# Walking through a minibinder interface with a DUF550 domain

The binder covers a patch of a DUF550 domain-containing protein from Marinobacter sp. formed by one helix face, the loop that follows it, and a turn between two later helices. The patch mixes charged side chains, nonpolar spots and exposed backbone. All structures and effects described here are computed rather than measured.

Target sequence: MKKQSDMDNALNNFQQRCFEWSVETFGIRGPTGPLQHLKSECEEAIENPEDITEFADMFLLLQDAAARAGHKMSSVYNAAIDKHTVNTKRDWPPAGETNDQGFTEHKK

Starting 69-residue minibinder: SEFEELFEYADSLIENGMSEDDIAFNIRSAARVVLRKKIGASSEEQKEEVEEKAEEIVDQVKEDWRKAQ

The predicted pose of the binder on its target:
Amino acid sequence: MKKQSDMDNALNNFQQRCFEWSVETFGIRGPTGPLQHLKSECEEAIENPEDITEFADMFLLLQDAAARAGHKMSSVYNAAIDKHTVNTKRDWPPAGETNDQGFTEHKK
Amino acid sequence: SEFEELFEYADSLIENGMSEDDIAFNIRSAARVVLRKKIGASSEEQKEEVEEKAEEIVDQVKEDWRKAQ
Repeated sequence: MKKQSDMDNALNNFQQRCFEWSVETFGIRGPTGPLQHLKSECEEAIENPEDITEFADMFLLLQDAAARAGHKMSSVYNAAIDKHTVNTKRDWPPAGETNDQGFTEHKK
Repeated sequence: SEFEELFEYADSLIENGMSEDDIAFNIRSAARVVLRKKIGASSEEQKEEVEEKAEEIVDQVKEDWRKAQ
């Protein structure tokens, strides 16, 4: 019942702590810098997907960018839950069929 | 000033259509950083003043948000 509120608080408290450090260190700026850095970090993760710190680095950059854009991380997380629900209810084509309306066949 | 930068930043978030709660949360954090530099944060009295002043800034930003709706 209140486990969702506890999880929201945990996400937001960590984001807030990191954001305050980020603002103190880099100043009051928008999300572009952390997003550009995240692009580079994705390349590192592609090279080393077994290294959990690559994903931790991406998480830190994503949450800083979200904060700088004005989003609480709990809001981002709940939006992802909603998006996943939409995706699970989508009608998928039968196995092996290609969509002739410009959709690619899902391969993985 | 850093306060001018803070309010310009808040205005940009309002223009982008962010929710009142999300803007307030974000601005509270940024305000704390600015206020700690100005007031200090070594004593409990300073920490309390930082929080009080941060809430005053958040209240102003919330009012600005409501006017923009």

The binder's first helix lies against target Ile28 and Ala67, and its second runs from target Lys72 across Gln16 and Phe19 to Glu20 and Glu24. Each variant is compared with the parent sequence, meaning the best design up to that point.

## 1. M18I

Binder Met18, in the loop between the first two helices, rests against target His71. M18I is predicted to yield a much tighter binder and becomes the parent sequence.

Ile18 sits against target Gly70 instead. Binder Asp22 gains a hydrogen bond to the target's Lys72 backbone, and binder Asn26 now touches target Ala67. The shorter, branched side chain may let this region settle closer to the turn.

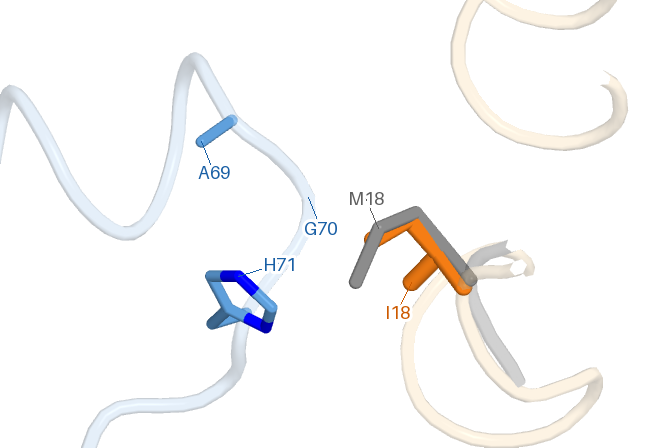
M18I near target Ala69, Gly70 and His71, with the old side chain gray, the new one orange and target residues blue. Only one of the repeated predictions is pictured each time, with dashes for its possible hydrogen bonds; the description keeps to bonds found in a majority of the models.

## 2. E2F, E5N and N26Y

Binder Glu2 and Glu5, in the first helix, only graze target Ile28. Asn26, in the second, touches target Ala67 and Gly70 and hydrogen-bonds to the Gly70 backbone. After these substitutions, the model expects a loss in affinity.

Phe2 and Asn5 remain peripheral. Tyr26 spreads across target Gln15, Phe19 and the turn, while binder Asp22 loses its hydrogen bonds to the target's Lys72 backbone and Ser75. This variant alone cannot separate the three effects.

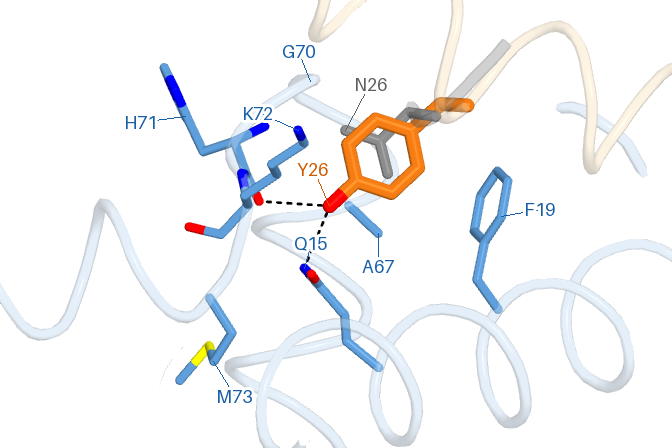
N26Y among target Gln15, Phe19, Ala67 and Gly70 through Met73.

## 3. N26Y

Here only binder Asn26, with its hydrogen bond to the target's Gly70 backbone, is replaced. The predicted result is a loss in binding relative to the parent sequence.

Tyr26 hydrogen-bonds to target Gln15 and the His71 backbone, but the Gly70 bond and the same two Asp22 bonds disappear. The ring probably crowds the turn, so touching more of the target need not mean fitting it better.

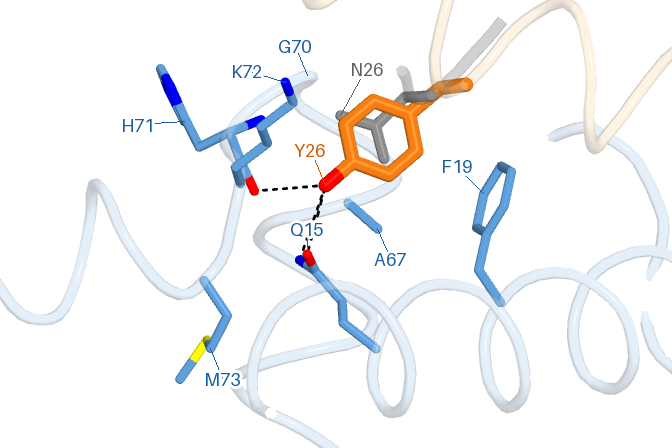
N26Y beside target Gln15, Phe19, Gly70, His71 and Lys72.

## 4. S29G

Binder Ser29, midway along the second helix, contacts target Phe19 and hydrogen-bonds to Glu20. The S29G variant is predicted to bind about as tightly as the parent sequence, which stays.

Gly29 only brushes target Gln16 and Glu20, but the backbone of binder Phe25 gains a hydrogen bond to Gln16. Closer backbone approach may compensate for the missing hydroxyl.

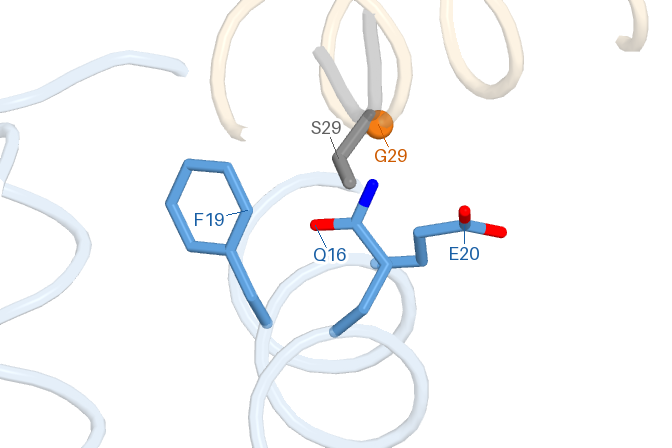
S29G opposite target Gln16, Phe19 and Glu20.

## 5. L6I, D22S and R36S

Binder Leu6, in the first helix, leans on target Ile28. In the second, Asp22 forms a salt bridge with target Lys72 and hydrogen-bonds to its backbone and to Ser75, while Arg36 pairs with target Glu20. By the model's reckoning, this variant is a far weaker binder.

Ile6 and Ser22 scarcely reach the target, and Ser36 has no lasting contact. Removing salt bridges at both ends of the helix plausibly matters, though no single substitution can be blamed.

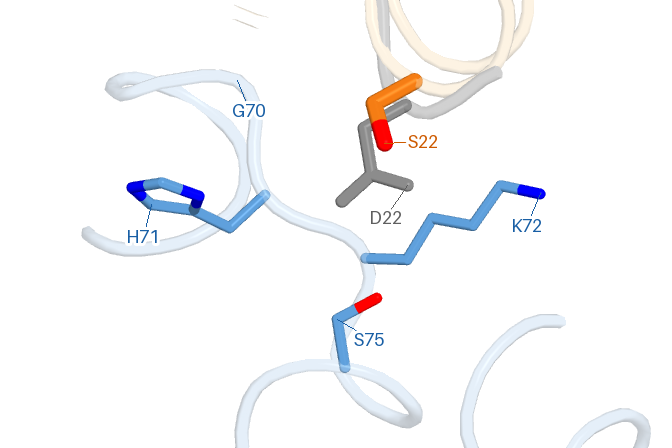
D22S near target Gly70, His71, Lys72 and Ser75.

## 6. F25D

Binder Phe25, in the second helix, lies across target Asn12, Gln16 and Lys72. F25D yields a binder predicted to match the parent sequence, and is not kept.

Asp25 gives up Asn12 and Gln16 but forms a salt bridge with Lys72. The charge pair may repay the lost ring contacts.

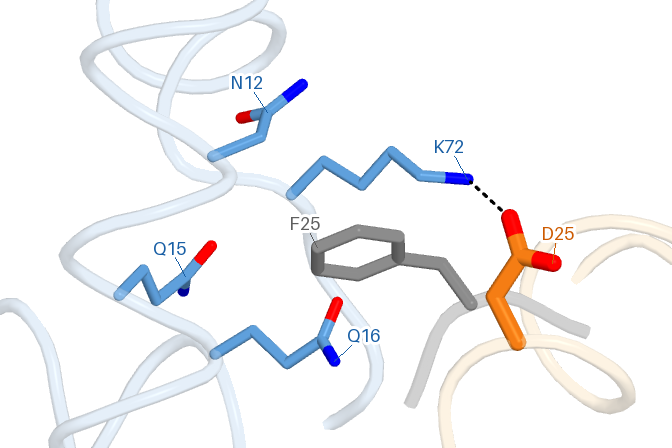
F25D beside target Asn12, Gln15, Gln16 and Lys72.

## 7. Y9H

Binder Tyr9, in the first helix, contacts target Ile28 and Arg68 and hydrogen-bonds to the Ala67 backbone. After Y9H, predicted affinity falls below that of the parent sequence.

His9 retains only Ile28, and binder Asn26 trades its backbone partner from target Gly70 to Ala67. The smaller ring is probably too short to span the nonpolar spot and the backbone together.

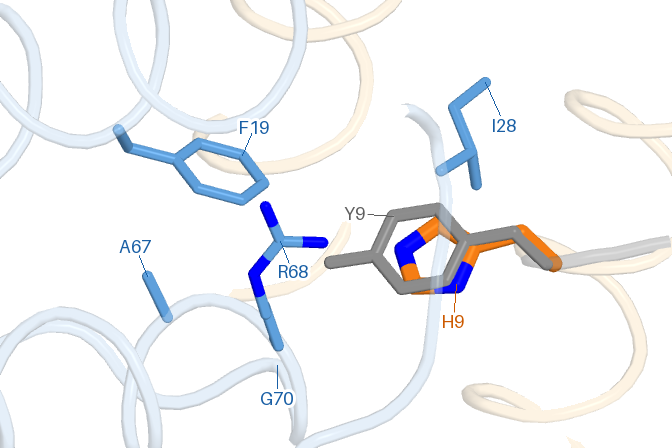
Y9H near target Phe19, Ile28, Ala67, Arg68 and Gly70.

## 8. D22K

This substitution reverses the charge of binder Asp22, the partner of target Lys72 and Ser75. The computed result is a large loss in binding.

Lys22 merely skims target Gly70 and Ser75. It cannot accept the hydrogen bonds that aspartate does, and it brings positive charge toward Lys72, which likely explains the drop.

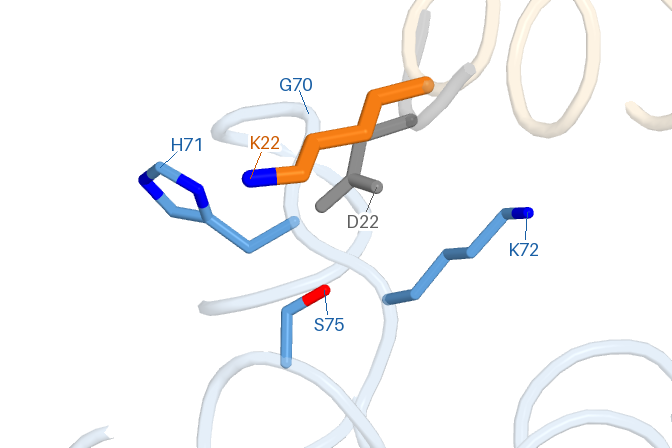
D22K near target Gly70, His71, Lys72 and Ser75.

## 9. F7W

Binder Phe7, in the first helix, has no lasting contact with the target. The F7W variant is predicted to bind more tightly and becomes the parent sequence.

Trp7 also stays clear of the target, although binder Tyr9 now reaches target Phe19. The larger ring may adjust the binder's own packing, but the contacts do not establish a cause.

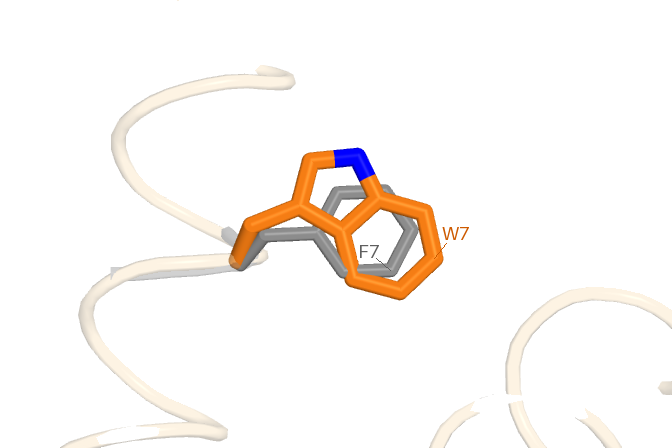
F7W, with no target residue close enough to be drawn.

## 10. L6F

Binder Leu6 makes a nonpolar contact with target Ile28. By the model's reckoning, L6F is a weaker binder than the parent sequence.

Phe6 still meets Ile28, and binder Ser29 regains a hydrogen bond to target Glu20, but binder Tyr9 loses target Phe19. The added bulk may shift the first helix slightly.

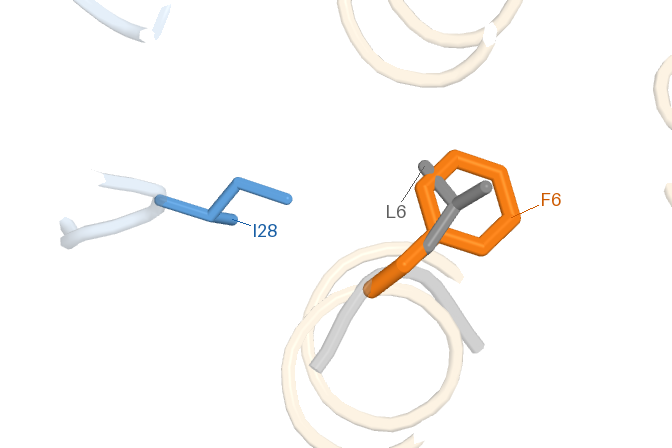
L6F against target Ile28.

## 11. L13E, N26D and R36K

Binder Leu13, in the first helix, covers target Ala69 and Gly70. Asn26 bonds to the target's Gly70 backbone, and Arg36 pairs with target Glu20. Together, these substitutions are predicted to yield a much looser binder.

The model cannot place this variant reliably, so its contacts are unknown. Two new carboxylates facing the turn's backbone carbonyls could be unfavorable, but the substitutions cannot be disentangled.

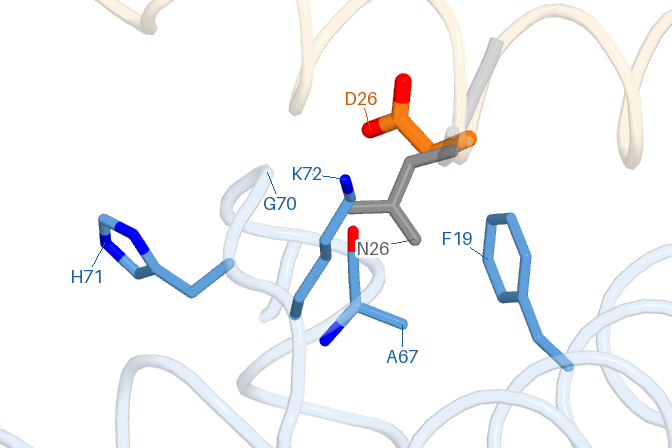
N26D near target Phe19, Ala67, Gly70, His71 and Lys72.

## 12. S29G

This substitution returns in the Trp7 background, where binder Ser29 touches target Phe19 and Glu20. After S29G, predicted affinity is level with the parent sequence, which is retained.

Gly29 makes little contact, while the binder's Phe25 backbone and Arg32 both gain hydrogen bonds to target Gln16. Neighbors again seem to make up for the serine.

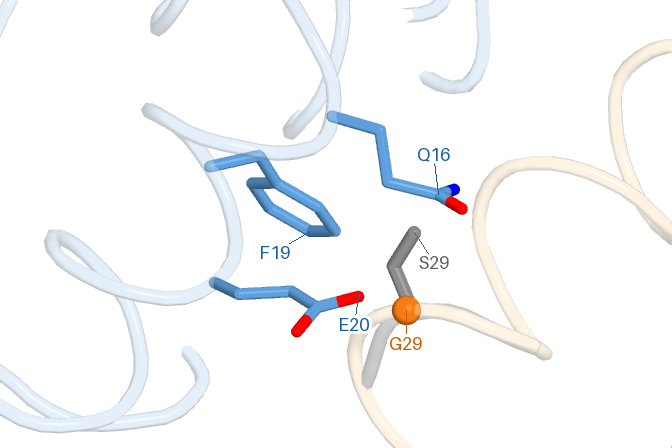
S29G facing target Gln16, Phe19 and Glu20.

## 13. Y9D

Binder Tyr9 now touches target Phe19, Ile28 and Arg68 and bonds to the Ala67 backbone. For Y9D, the prediction is a large loss in binding.

Asp9 makes no persistent contact, and binder Leu13 slips off target Gly70. Histidine at least keeps Ile28, whereas a short, charged side chain appears to offer this largely nonpolar site nothing.

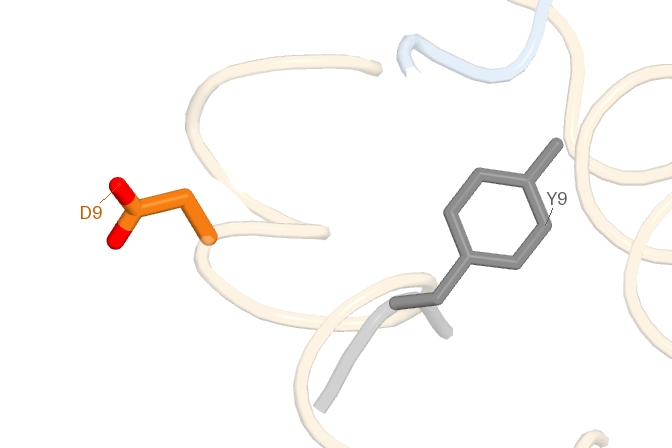
Y9D, with the old binder laid onto the new pose and no target residue close enough to be drawn.

## 14. L6R, D21E and F25L

Binder Leu6 touches target Ile28. In the second helix, Asp21 forms a salt bridge with target Lys72, and Phe25 covers target Asn12, Gln16 and Lys72. This variant is expected to bind far less tightly than the parent sequence.

No trustworthy arrangement of the complex emerges. Placing a charge beside Ile28 and removing the ring are both plausible costs, but neither is isolated here.

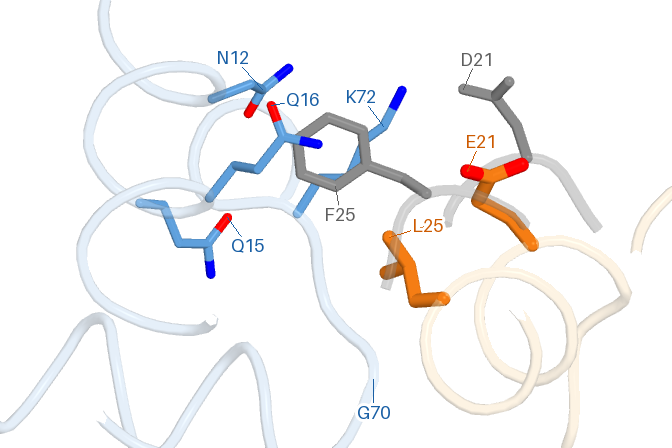
F25L and D21E, with the variant laid onto the earlier design's pose, near target Asn12, Gln15, Gln16, Gly70 and Lys72.

## 15. I23T, S29G and K38E

All three sites are in the binder's second helix. Ile23 grazes target Gly70, Ser29 touches target Phe19 and Glu20, and Lys38 has no regular partner on the target. By the model's reckoning, this variant is a stronger binder, and all three substitutions enter the parent sequence.

Thr23 and Gly29 touch only lightly, and Glu38 stays away. The hydrogen bonds to target Gln16 from the binder's Phe25 backbone and Arg32 reappear. Since S29G alone makes those bonds without a gain, the benefit presumably involves I23T, K38E or the combination. The contacts do not explain it.

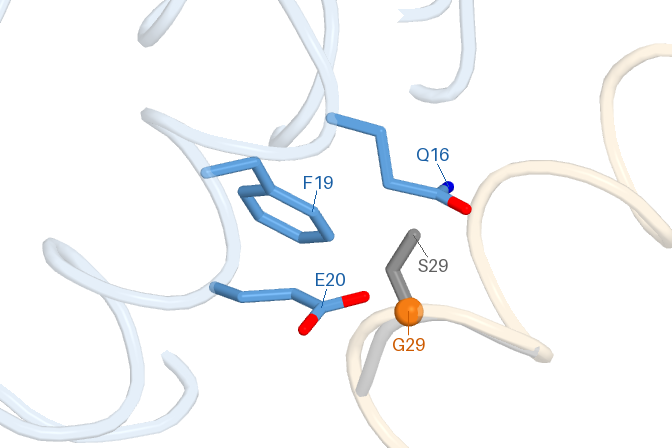
S29G beside target Gln16, Phe19 and Glu20.

## 16. L6I, N26Q and G29Q

Binder Leu6 meets target Ile28, Asn26 bonds to the target's Gly70 backbone, and Gly29 lightly touches target Gln16 and Glu20. These substitutions yield a binder predicted to be much looser.

Ile6 hardly reaches Ile28, Gln26 bonds to the target's Ala67 backbone instead, and Gln29 engages target Gln16 and Phe19. Binder Leu13 and Asp22 lose contacts with the turn. The two longer side chains may prop the helix away, though individual effects are unresolved.

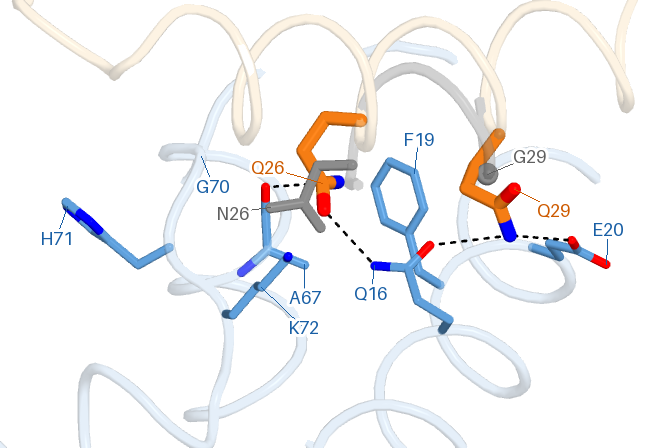
N26Q and G29Q near target Gln16, Phe19, Glu20, Ala67 and Gly70 through Lys72.

## 17. E5M

Binder Glu5 now rests against target Ile28 at the interface edge. After E5M, the model expects parity in affinity, and the parent sequence stands.

Met5 makes the same contact. This position is probably too exposed for a more hydrophobic side chain to add much.

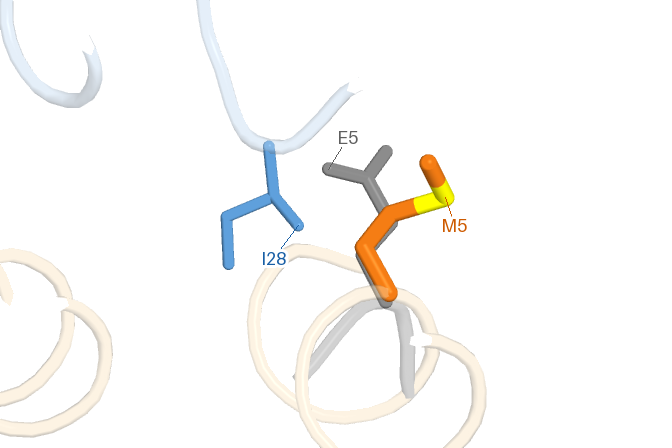
E5M next to target Ile28.

## 18. F25L

Binder Phe25 covers target Asn12, Gln16 and Lys72, and its backbone bonds to Gln16. For F25L alone, the predicted result is a large loss relative to the parent sequence.

Leu25 keeps only Lys72, and binder Asp22 loses its hydrogen bonds to the target's Lys72 backbone and Ser75. Aspartate is tolerated here in an earlier background, so a ring is not always required. Leucine may suffer because it supplies neither the ring's reach nor a compensating salt bridge.

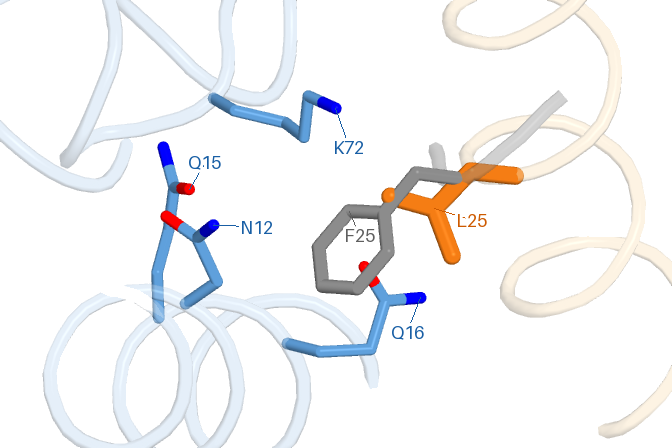
F25L near target Asn12, Gln15, Gln16 and Lys72.

## 19. R32N

Binder Arg32, in the second helix, hydrogen-bonds to target Gln16 and forms a salt bridge with Glu20. The R32N variant is predicted to bind about as tightly as the parent sequence, and is not carried forward.

Asn32 hydrogen-bonds to Glu20, and binder Ala30 picks up target Ile28. A neutral donor may suffice because binder Arg36 still supplies Glu20 with an opposite charge.

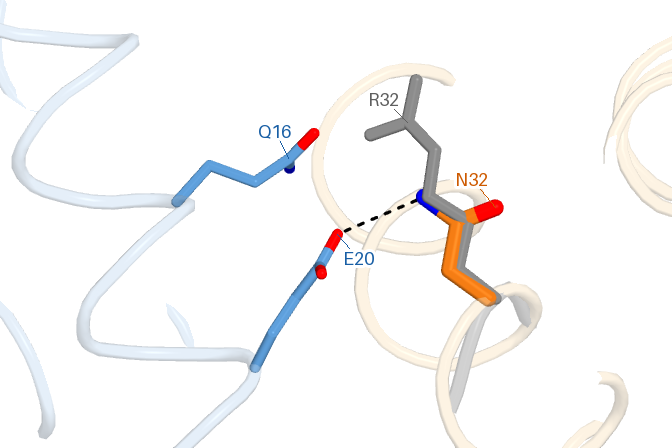
R32N beside target Gln16 and Glu20.

## What this target wants from a binder

The best design is variant 15, carrying F7W, M18I, I23T, S29G and K38E. Its interface is modelled with confidence, and it is predicted to bind far more tightly than the starting design.

Final sequence: SEFEELWEYADSLIENGISEDDTAFNIRGAARVVLRKEIGASSEEQKEEVEEKAEEIVDQVKEDWRKAQ

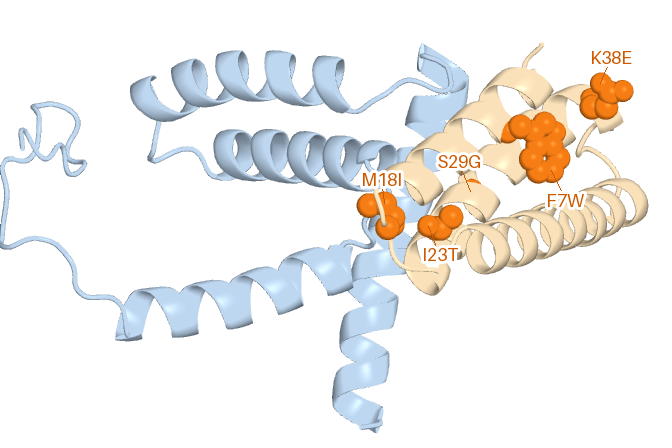
The final complex, with the target pale blue, the binder pale orange and side chains that differ from the start as orange spheres.

The predictions favor a close fit to the target's turn from Gly70 to Lys72. On the binder, that means aspartate at 22 for target Lys72 and Ser75, compact asparagine at 26 for the Gly70 backbone, and isoleucine at 18 alongside Leu13. Around target Ile28, they favor binder Leu6 and Tyr9, whose long ring also reaches target Phe19 and the Ala67 backbone.

Along the target helix, binder position 25 suits phenylalanine or, in the one background tried, aspartate. Position 29 accepts glycine or serine, and 32 accepts arginine or asparagine. Binder Val33 and Arg36 complete the contact around target Glu20, though neither is tested alone. Tryptophan at binder position 7 is favored without touching the target.

The predictions argue against positive charge at binder position 22, histidine or aspartate at 9, leucine at 25, and bulky rings at 6 or 26.